# Design review: a minibinder against a DUF6980 protein

The target is a DUF6980 domain-containing protein from the Bacteroidota/Chlorobiota group.

Target sequence: MDFDRFKKLHDKYSASDWNNLEMSDFSEYTEAMQENKEFHDWAVKSNLEAAGFDYSNYCCITMANHIFLSYDDNGEIDHGNHDVIMHKWEDGTYGIPVQDGGGSVVKIKFCPWCGSNLKTDE

Starting binder: GLLKVLDKVIKLIEKRLKRRGKKKHKEELRSLLKNVKKAKKRVEQKSGEEAIKDVKKAVYQLSWVGFKQNSPELQEAAKELAREFEKYIAQ

The predicted pose of the binder on its target:
């Protein structure tokens, strides 16, 4: 699948145009996104742009997406989320909450997805 | 089977709706829940082509919401539903 076709399918999904999708289109889109990081990252960027989220401040789009999804409309962390949540403190420190009921956080120094050093002011 | 997976999907969506989150994401989950329940009803009523149409939409919407909200649980449920749907239409 070329990138232009992938983008057109993504636009149909974004518009909730379910009646104009075929199962082959669904299979091609989902497979392409799973197998091609550039297509996947573009789709995530498109979704973040539509939400008005500024992803340029993060080391990679995967980190940006996790930060975006970890906060509610009031800027509060969703502590009840069982997916991977990425917490970023004001000093630039990043952490992953542990789902053990005790409120534990594993601070990280490197991005788990791109490997970039996550500078912190401490 | 298909009905069992549709019930599993309904339970997963209902569990996720109990979590705090973005208003737009909850609206997406409520829309998805409505459509999955409609698809289940059509399958139970043996509505033929209408059941096929509604389950197909549920597959697409579940997959999209699972991707957009970065939910591995919903993404896997979408794959399972797609597989059961393909078995359903092949018979």

All structures and binding outcomes here are computed predictions, not measurements.

## Helix 3 and the binder's loops

The first candidate is S63V, and its predicted affinity for the target worsens. On binder helix 3, serine and valine both rest against target F26, but the binder's V59 loses its own contact with that ring. Binder P72 gains contact with target D83, while binder E73 comes close to that same negative charge. The branched valine may shift how the helix sits. The starting design remains the parent, the best design so far, on which each new candidate is built.

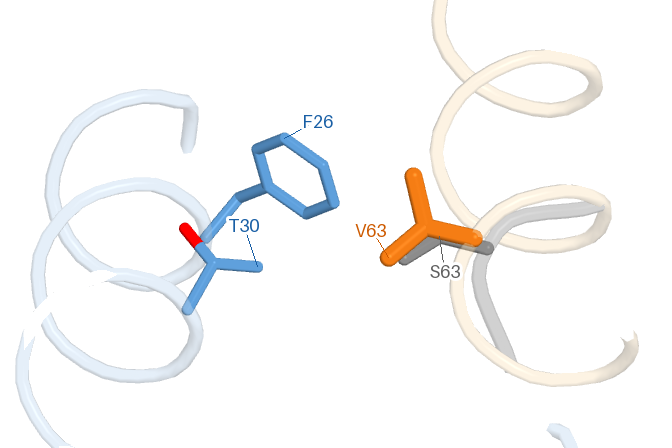
S63V beside target F26 and T30, with the old side chain in gray, the new one in orange and target residues in blue. The close-ups each come from a single predicted structure, whose polar contacts are dashed; some don't hold up in repeat predictions, and the text doesn't count them.

R19Q+K57G+A82Q in the binder leaves predicted binding about as it is. Loop residue 19 gives up its salt bridge to target D83, and glycine at 57 only grazes target W18. On helix 4, Q82 reaches target M23 and F26 and hydrogen-bonds to S27, while helix 3 gains hydrogen bonds to target Y13. Gains and losses may cancel, and the changes are not kept.

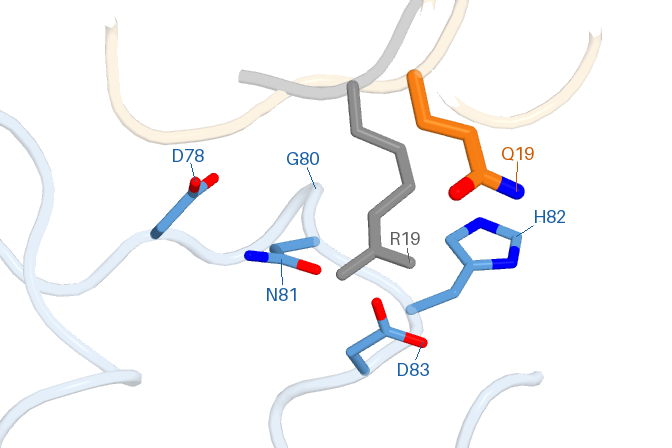
R19Q with target D78, G80, N81, H82 and D83.

When it comes to V59I, modelled binding gets better. Valine on helix 3 packs against target F26, whereas isoleucine spans both M23 and F26. Binder Y60 also gains packing with target E22, and binder A82 with target F26. The extra carbon plausibly fills out this hydrophobic patch. V59I becomes part of the parent.

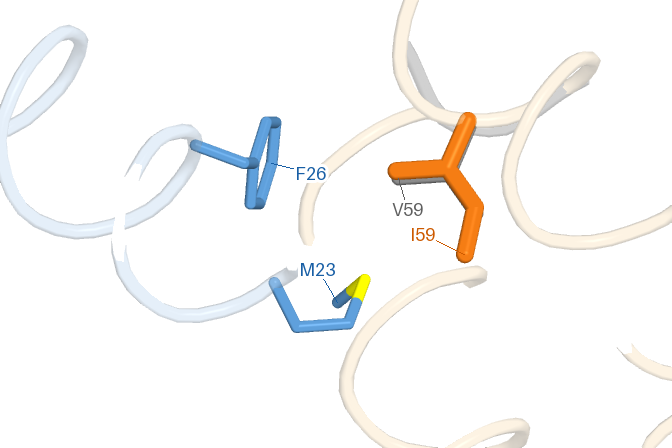
V59I with target M23 and F26.

The F67I candidate looks neither better nor worse than the parent in prediction. Phenylalanine on helix 3 lies against target M33, A43 and V44, while isoleucine keeps M33 and trades the others for Y29. Binder W64 loses contact with target N47. The patch seems to accept either arrangement, and the parent keeps F67.

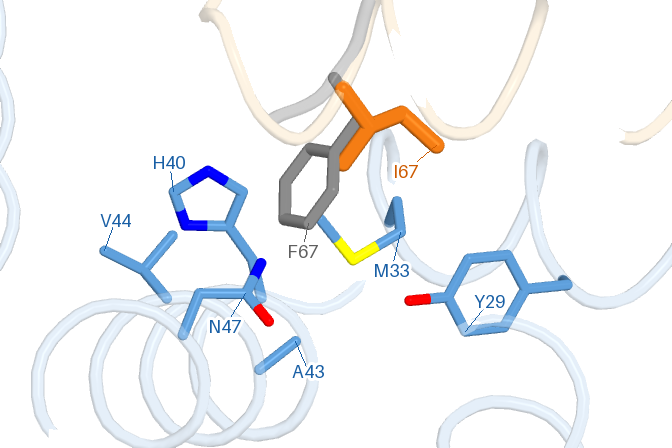
F67I among target Y29, M33, H40, A43, V44 and N47.

Q69F leaves predicted binding essentially unchanged. Both side chains, at the end of helix 3, only brush target L69, so the ring apparently finds little to bury against. Binder N70 loses its packing with target L69, and binder R19 moves from target D83 to G80. The change is dropped.

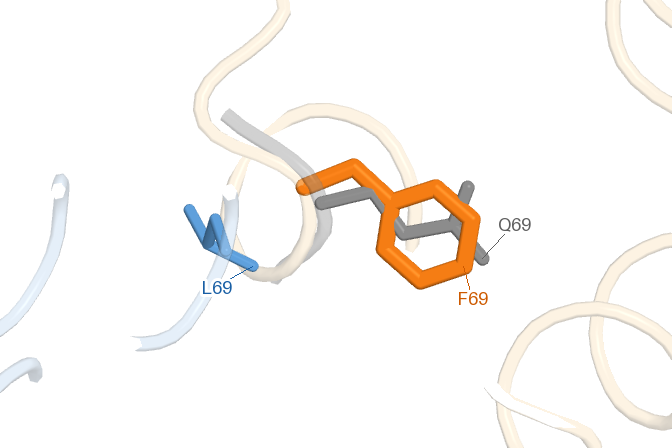
Binder change Q69F next to target L69.

## The aromatic face and the basic residues

Next is R16I+Q61K+F67Y, and predicted affinity worsens sharply. In the parent, R16 on helix 1 forms a salt bridge with target D83, Q61 lies against target W18, and F67 sits on target M33, A43 and V44. The candidate cannot be placed reliably on the target, so there are no new contacts to interpret. A charge or hydroxyl beside hydrophobic surface could be costly, but no single change can be blamed. The parent stands.

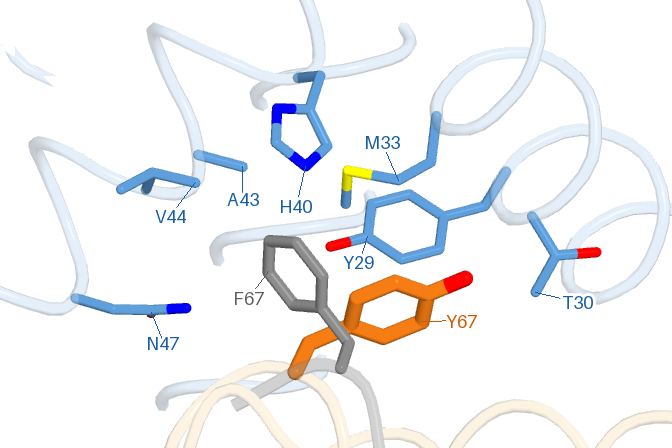
F67Y with target Y29, T30, M33, H40, A43, V44 and N47.

R19G, in the loop after binder helix 1, leaves computed binding roughly as it is. The salt bridge to target D83 disappears, and glycine hardly reaches target G80. That bridge therefore appears dispensable, as charge pairs exposed to water often are. The parent retains R19.

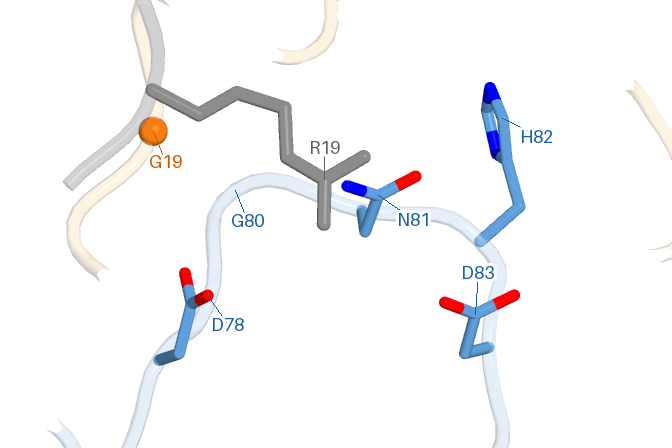
R19G facing target D78, G80, N81, H82 and D83.

With W64L, predicted binding gets worse. The tryptophan on helix 3 spreads across target H10, Y13, S14, W18 and N47, of which leucine holds only S14. Binder Y60 picks up target Y13 but loses its packing with target E22 and its hydrogen bond to the M23 backbone. Hydrophobicity alone seems insufficient here, and the broad indole ring is probably what matters. W64 stays.

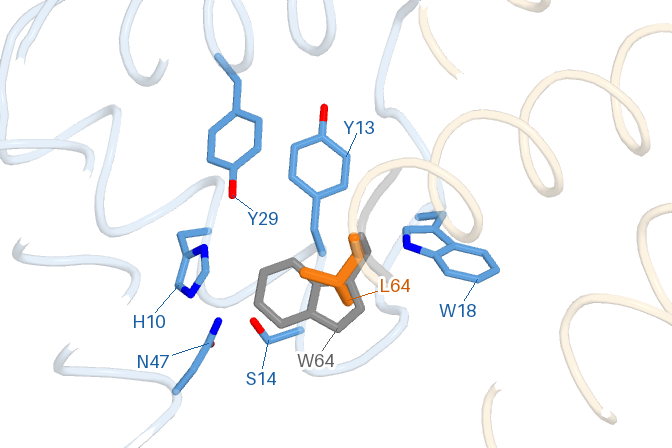
W64L among target H10, Y13, S14, W18, Y29 and N47.

The K53Q candidate is predicted to bind about as well as the parent. This helix 3 lysine only skims target N19, and glutamine makes no lasting contact, so there seems little to lose. The change is not adopted.

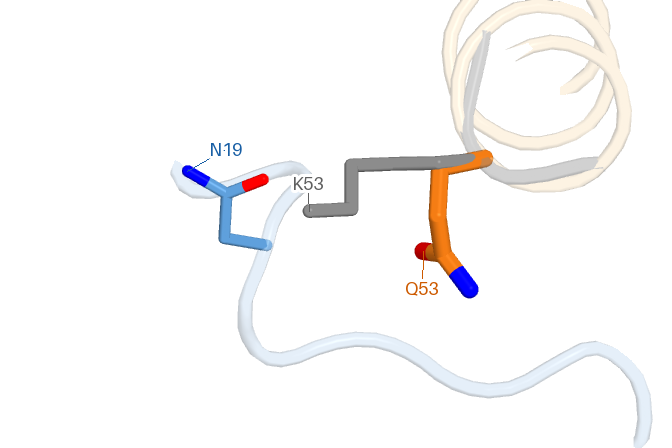
K53Q near target N19.

R16Q leaves modelled binding much the same. The salt bridge from helix 1 to target D83 dwindles to a glancing contact. As with binder R19, this arginine appears expendable when removed alone. The parent is unchanged.

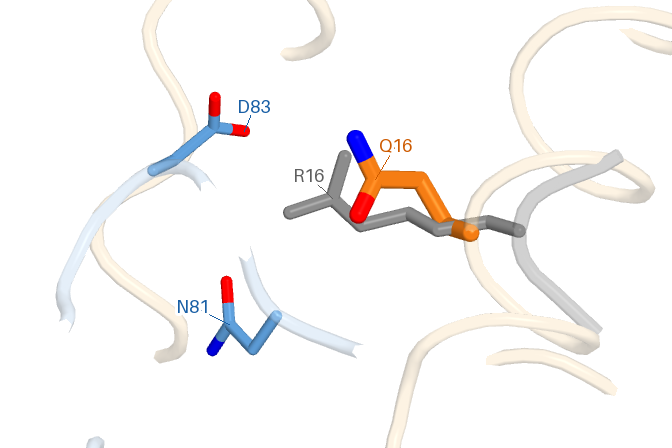
R16Q with target N81 and D83.

## Around target W18 to F26

For Y60F+S71Y+E86V, predicted affinity is maintained. F60 on helix 3 preserves the packing against target W18, L21, E22, M23 and F26, but loses the hydrogen bonds to the backbone of L21 and M23. Neither Y71 in the binder's loop nor V86 on helix 4 holds a steady contact. Binder K56 gains a salt bridge to target E22 as binder R19 loses its bridge to target D83. The hydroxyl at 60 looks unnecessary in this combination, which is not carried forward.

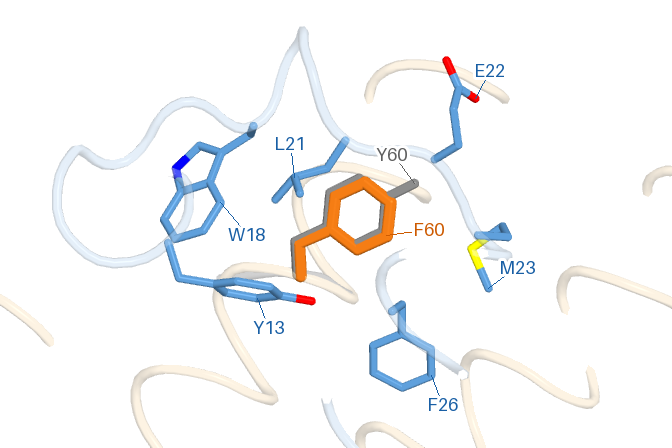
Y60F with target Y13, W18, L21, E22, M23 and F26.

Y60D in the binder also leaves predicted binding about as it is. Aspartate keeps contact only with target M23 and F26, and binder K56 and K57 lose their packing against target M23 and W18 respectively. In exchange, K57 hydrogen-bonds to the backbone of target W18 and N19, and binder W64 reaches target F26. This rearrangement may compensate, though the contacts do not fully explain why losing the ring costs so little. The parent keeps Y60.

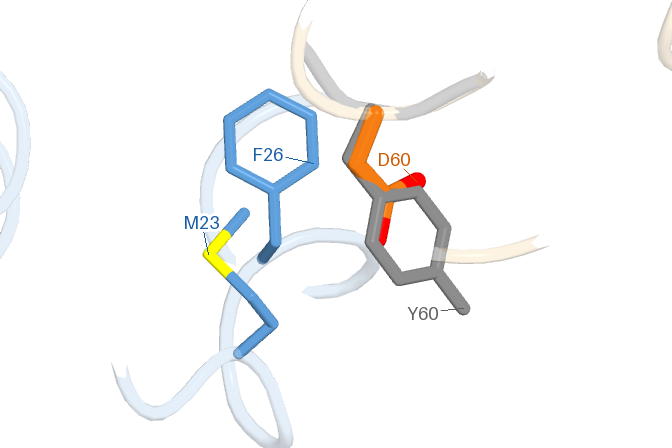
Y60D with target M23 and F26, the old binder overlaid on the new pose.

As for R16S+K23V+K57Q, computed binding gets worse. Binder S16 cannot keep the salt bridge to target D83, although binder R20 gains one there. V23 on helix 2 retains the backbone hydrogen bond to target D73, and Q57 stays against target W18 while adding a hydrogen bond to N19. These contacts offer no clear cause, especially as R16Q removes the same bridge without a penalty. The set is discarded.

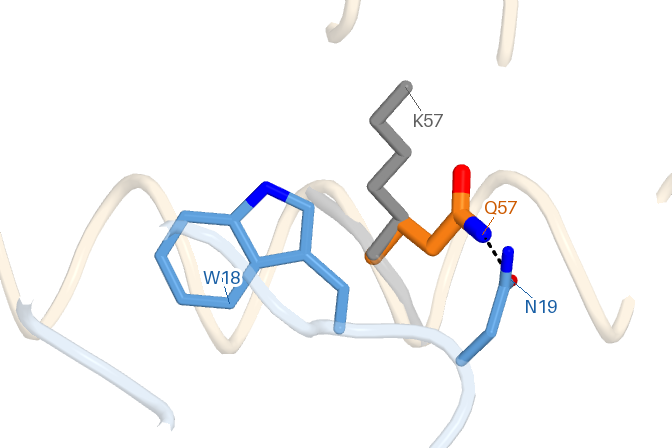
K57Q beside target W18 and N19.

The K53R candidate looks level with the parent in predicted binding. Arginine, like glutamine before it, finds no stable partner where lysine brushes target N19. Binder R19 again exchanges target D83 for G80. Position 53 appears peripheral whether charged or neutral, and it remains lysine.

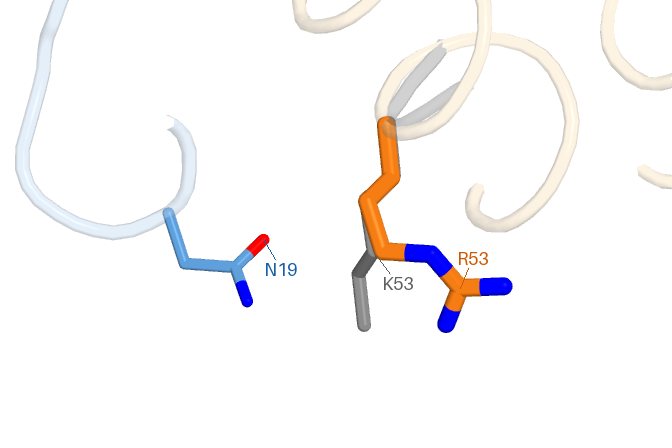
K53R near target N19.

## Along target H66 to V84

R20K+K68E+E86T greatly weakens predicted binding. Binder R20 forms a salt bridge from its loop to target D72, whereas lysine only grazes D72 and D78. Residue 68 on helix 3 stays marginally in touch with target N47 and L69, and residue 86 loses its faint contact with target M23. Binder K56, Y60 and A82 also lose packing with target M23, E22 and F26 respectively. The lost bridge, or a charge reversal near an acidic target, could be responsible, but neither is tested alone. None of the changes is kept.

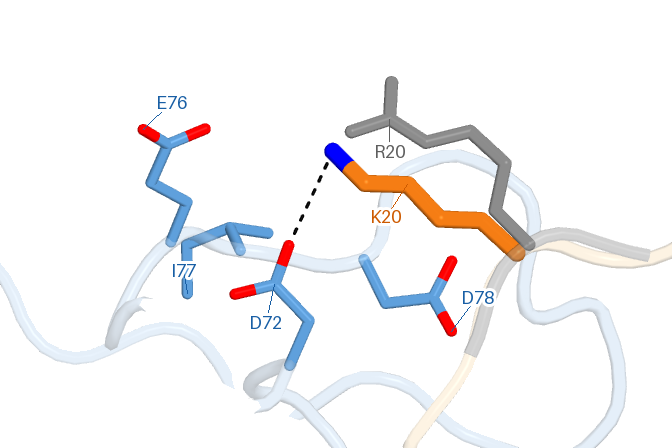
R20K with target D72, E76, I77 and D78.

The next candidate is I59V+N70G+P72K, and its predicted affinity worsens. Returning to valine at 59 gives up target M23. Glycine at loop position 70 loses the hydrogen bond to target H66 and most contact with L69, while K72 on helix 4 gains a backbone hydrogen bond to target D83. Undoing V59I probably contributes, given its earlier effect alone, and the glycine may add to the loss. The parent stands.

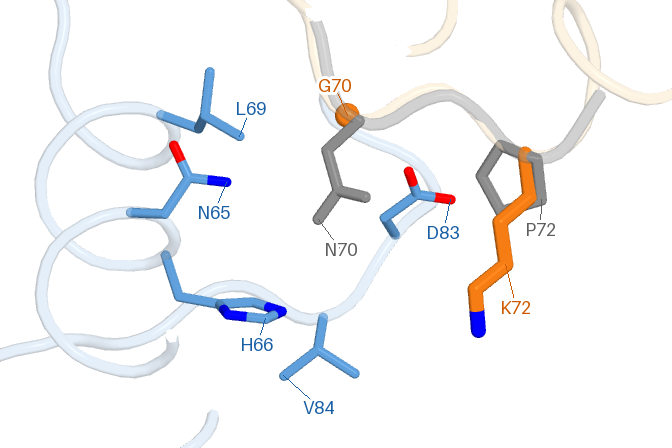
N70G+P72K with target N65, H66, L69, D83 and V84.

F67S in the binder leaves expected binding about where it is. Serine scarcely touches target M33 and loses A43 and V44, and binder W64 again parts from target N47. The contacts show nothing that makes up for this. Together with F67I, the result suggests that the ring contributes less than its packing implies. The change is not adopted.

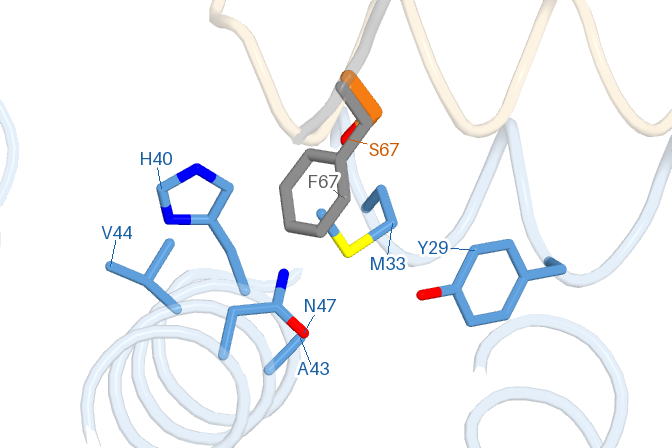
F67S among target Y29, M33, H40, A43, V44 and N47.

When it comes to N70Y+K79Q+F85Y, predicted binding gets better. Binder Y70 trades asparagine's hydrogen bond to target H66 for broader packing across H66, L69, D83 and V84. On helix 4, Q79 rests against target F26, whereas lysine hydrogen-bonds to target Q34, and Y85 keeps the contact with target M23. Binder R19 shifts from target D83 to G80. The wider coverage at 70 and new packing at 79 are both plausible causes, but their effects cannot be separated. All three changes are carried forward.

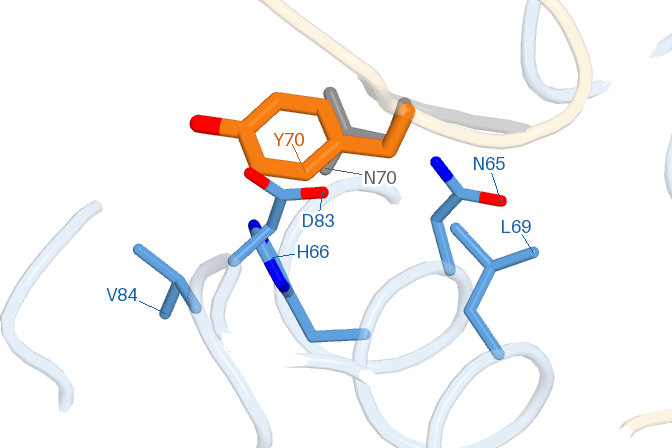
N70Y with target N65, H66, L69, D83 and V84.

## The whole interface

The best design is the starting binder with V59I+N70Y+K79Q+F85Y. It is predicted to bind far better than the start, and its interface is modelled with confidence.

Final binder: GLLKVLDKVIKLIEKRLKRRGKKKHKEELRSLLKNVKKAKKRVEQKSGEEAIKDVKKAIYQLSWVGFKQYSPELQEAAQELAREYEKYIAQ

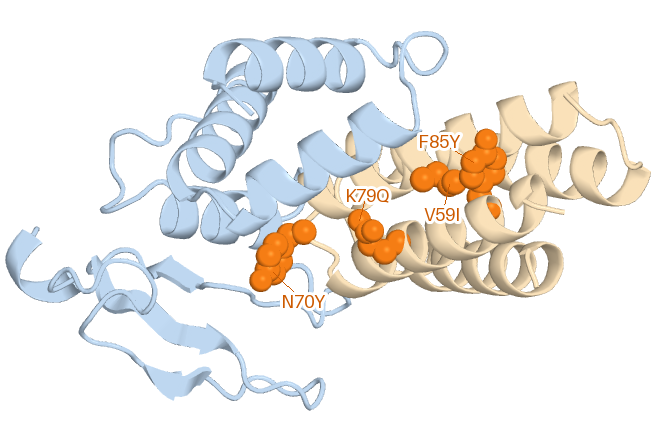
The final complex, with the target in pale blue, the binder in pale orange and side chains that differ from the start as orange spheres.

The predictions favor a binder built on close packing along helix 3. The clearest preferences are the broad ring of W64 across target H10, Y13, S14, W18 and N47, isoleucine at 59 against target M23 and F26, and a small serine over valine at 63. As a group, they also favor Y70 over target H66, L69, D83 and V84, Q79 against target F26, and Y85 against target M23.

Other binder positions are more forgiving than their contacts suggest. Position 60 tolerates aspartate, 67 tolerates isoleucine or serine, and 53 accepts glutamine or arginine. Either R16 or R19 can give up its salt bridge to target D83, and extra aromatic rings at binder positions 69 and 71 show no predicted benefit in the candidates tried.

The predictions argue against W64L and S63V, and against the combinations R16S+K23V+K57Q and I59V+N70G+P72K. The largest predicted losses come from R16I+Q61K+F67Y and R20K+K68E+E86T. Until those changes are tested separately, the cautious course is to keep binder R20, Q61 and K68 and to avoid tyrosine at 67.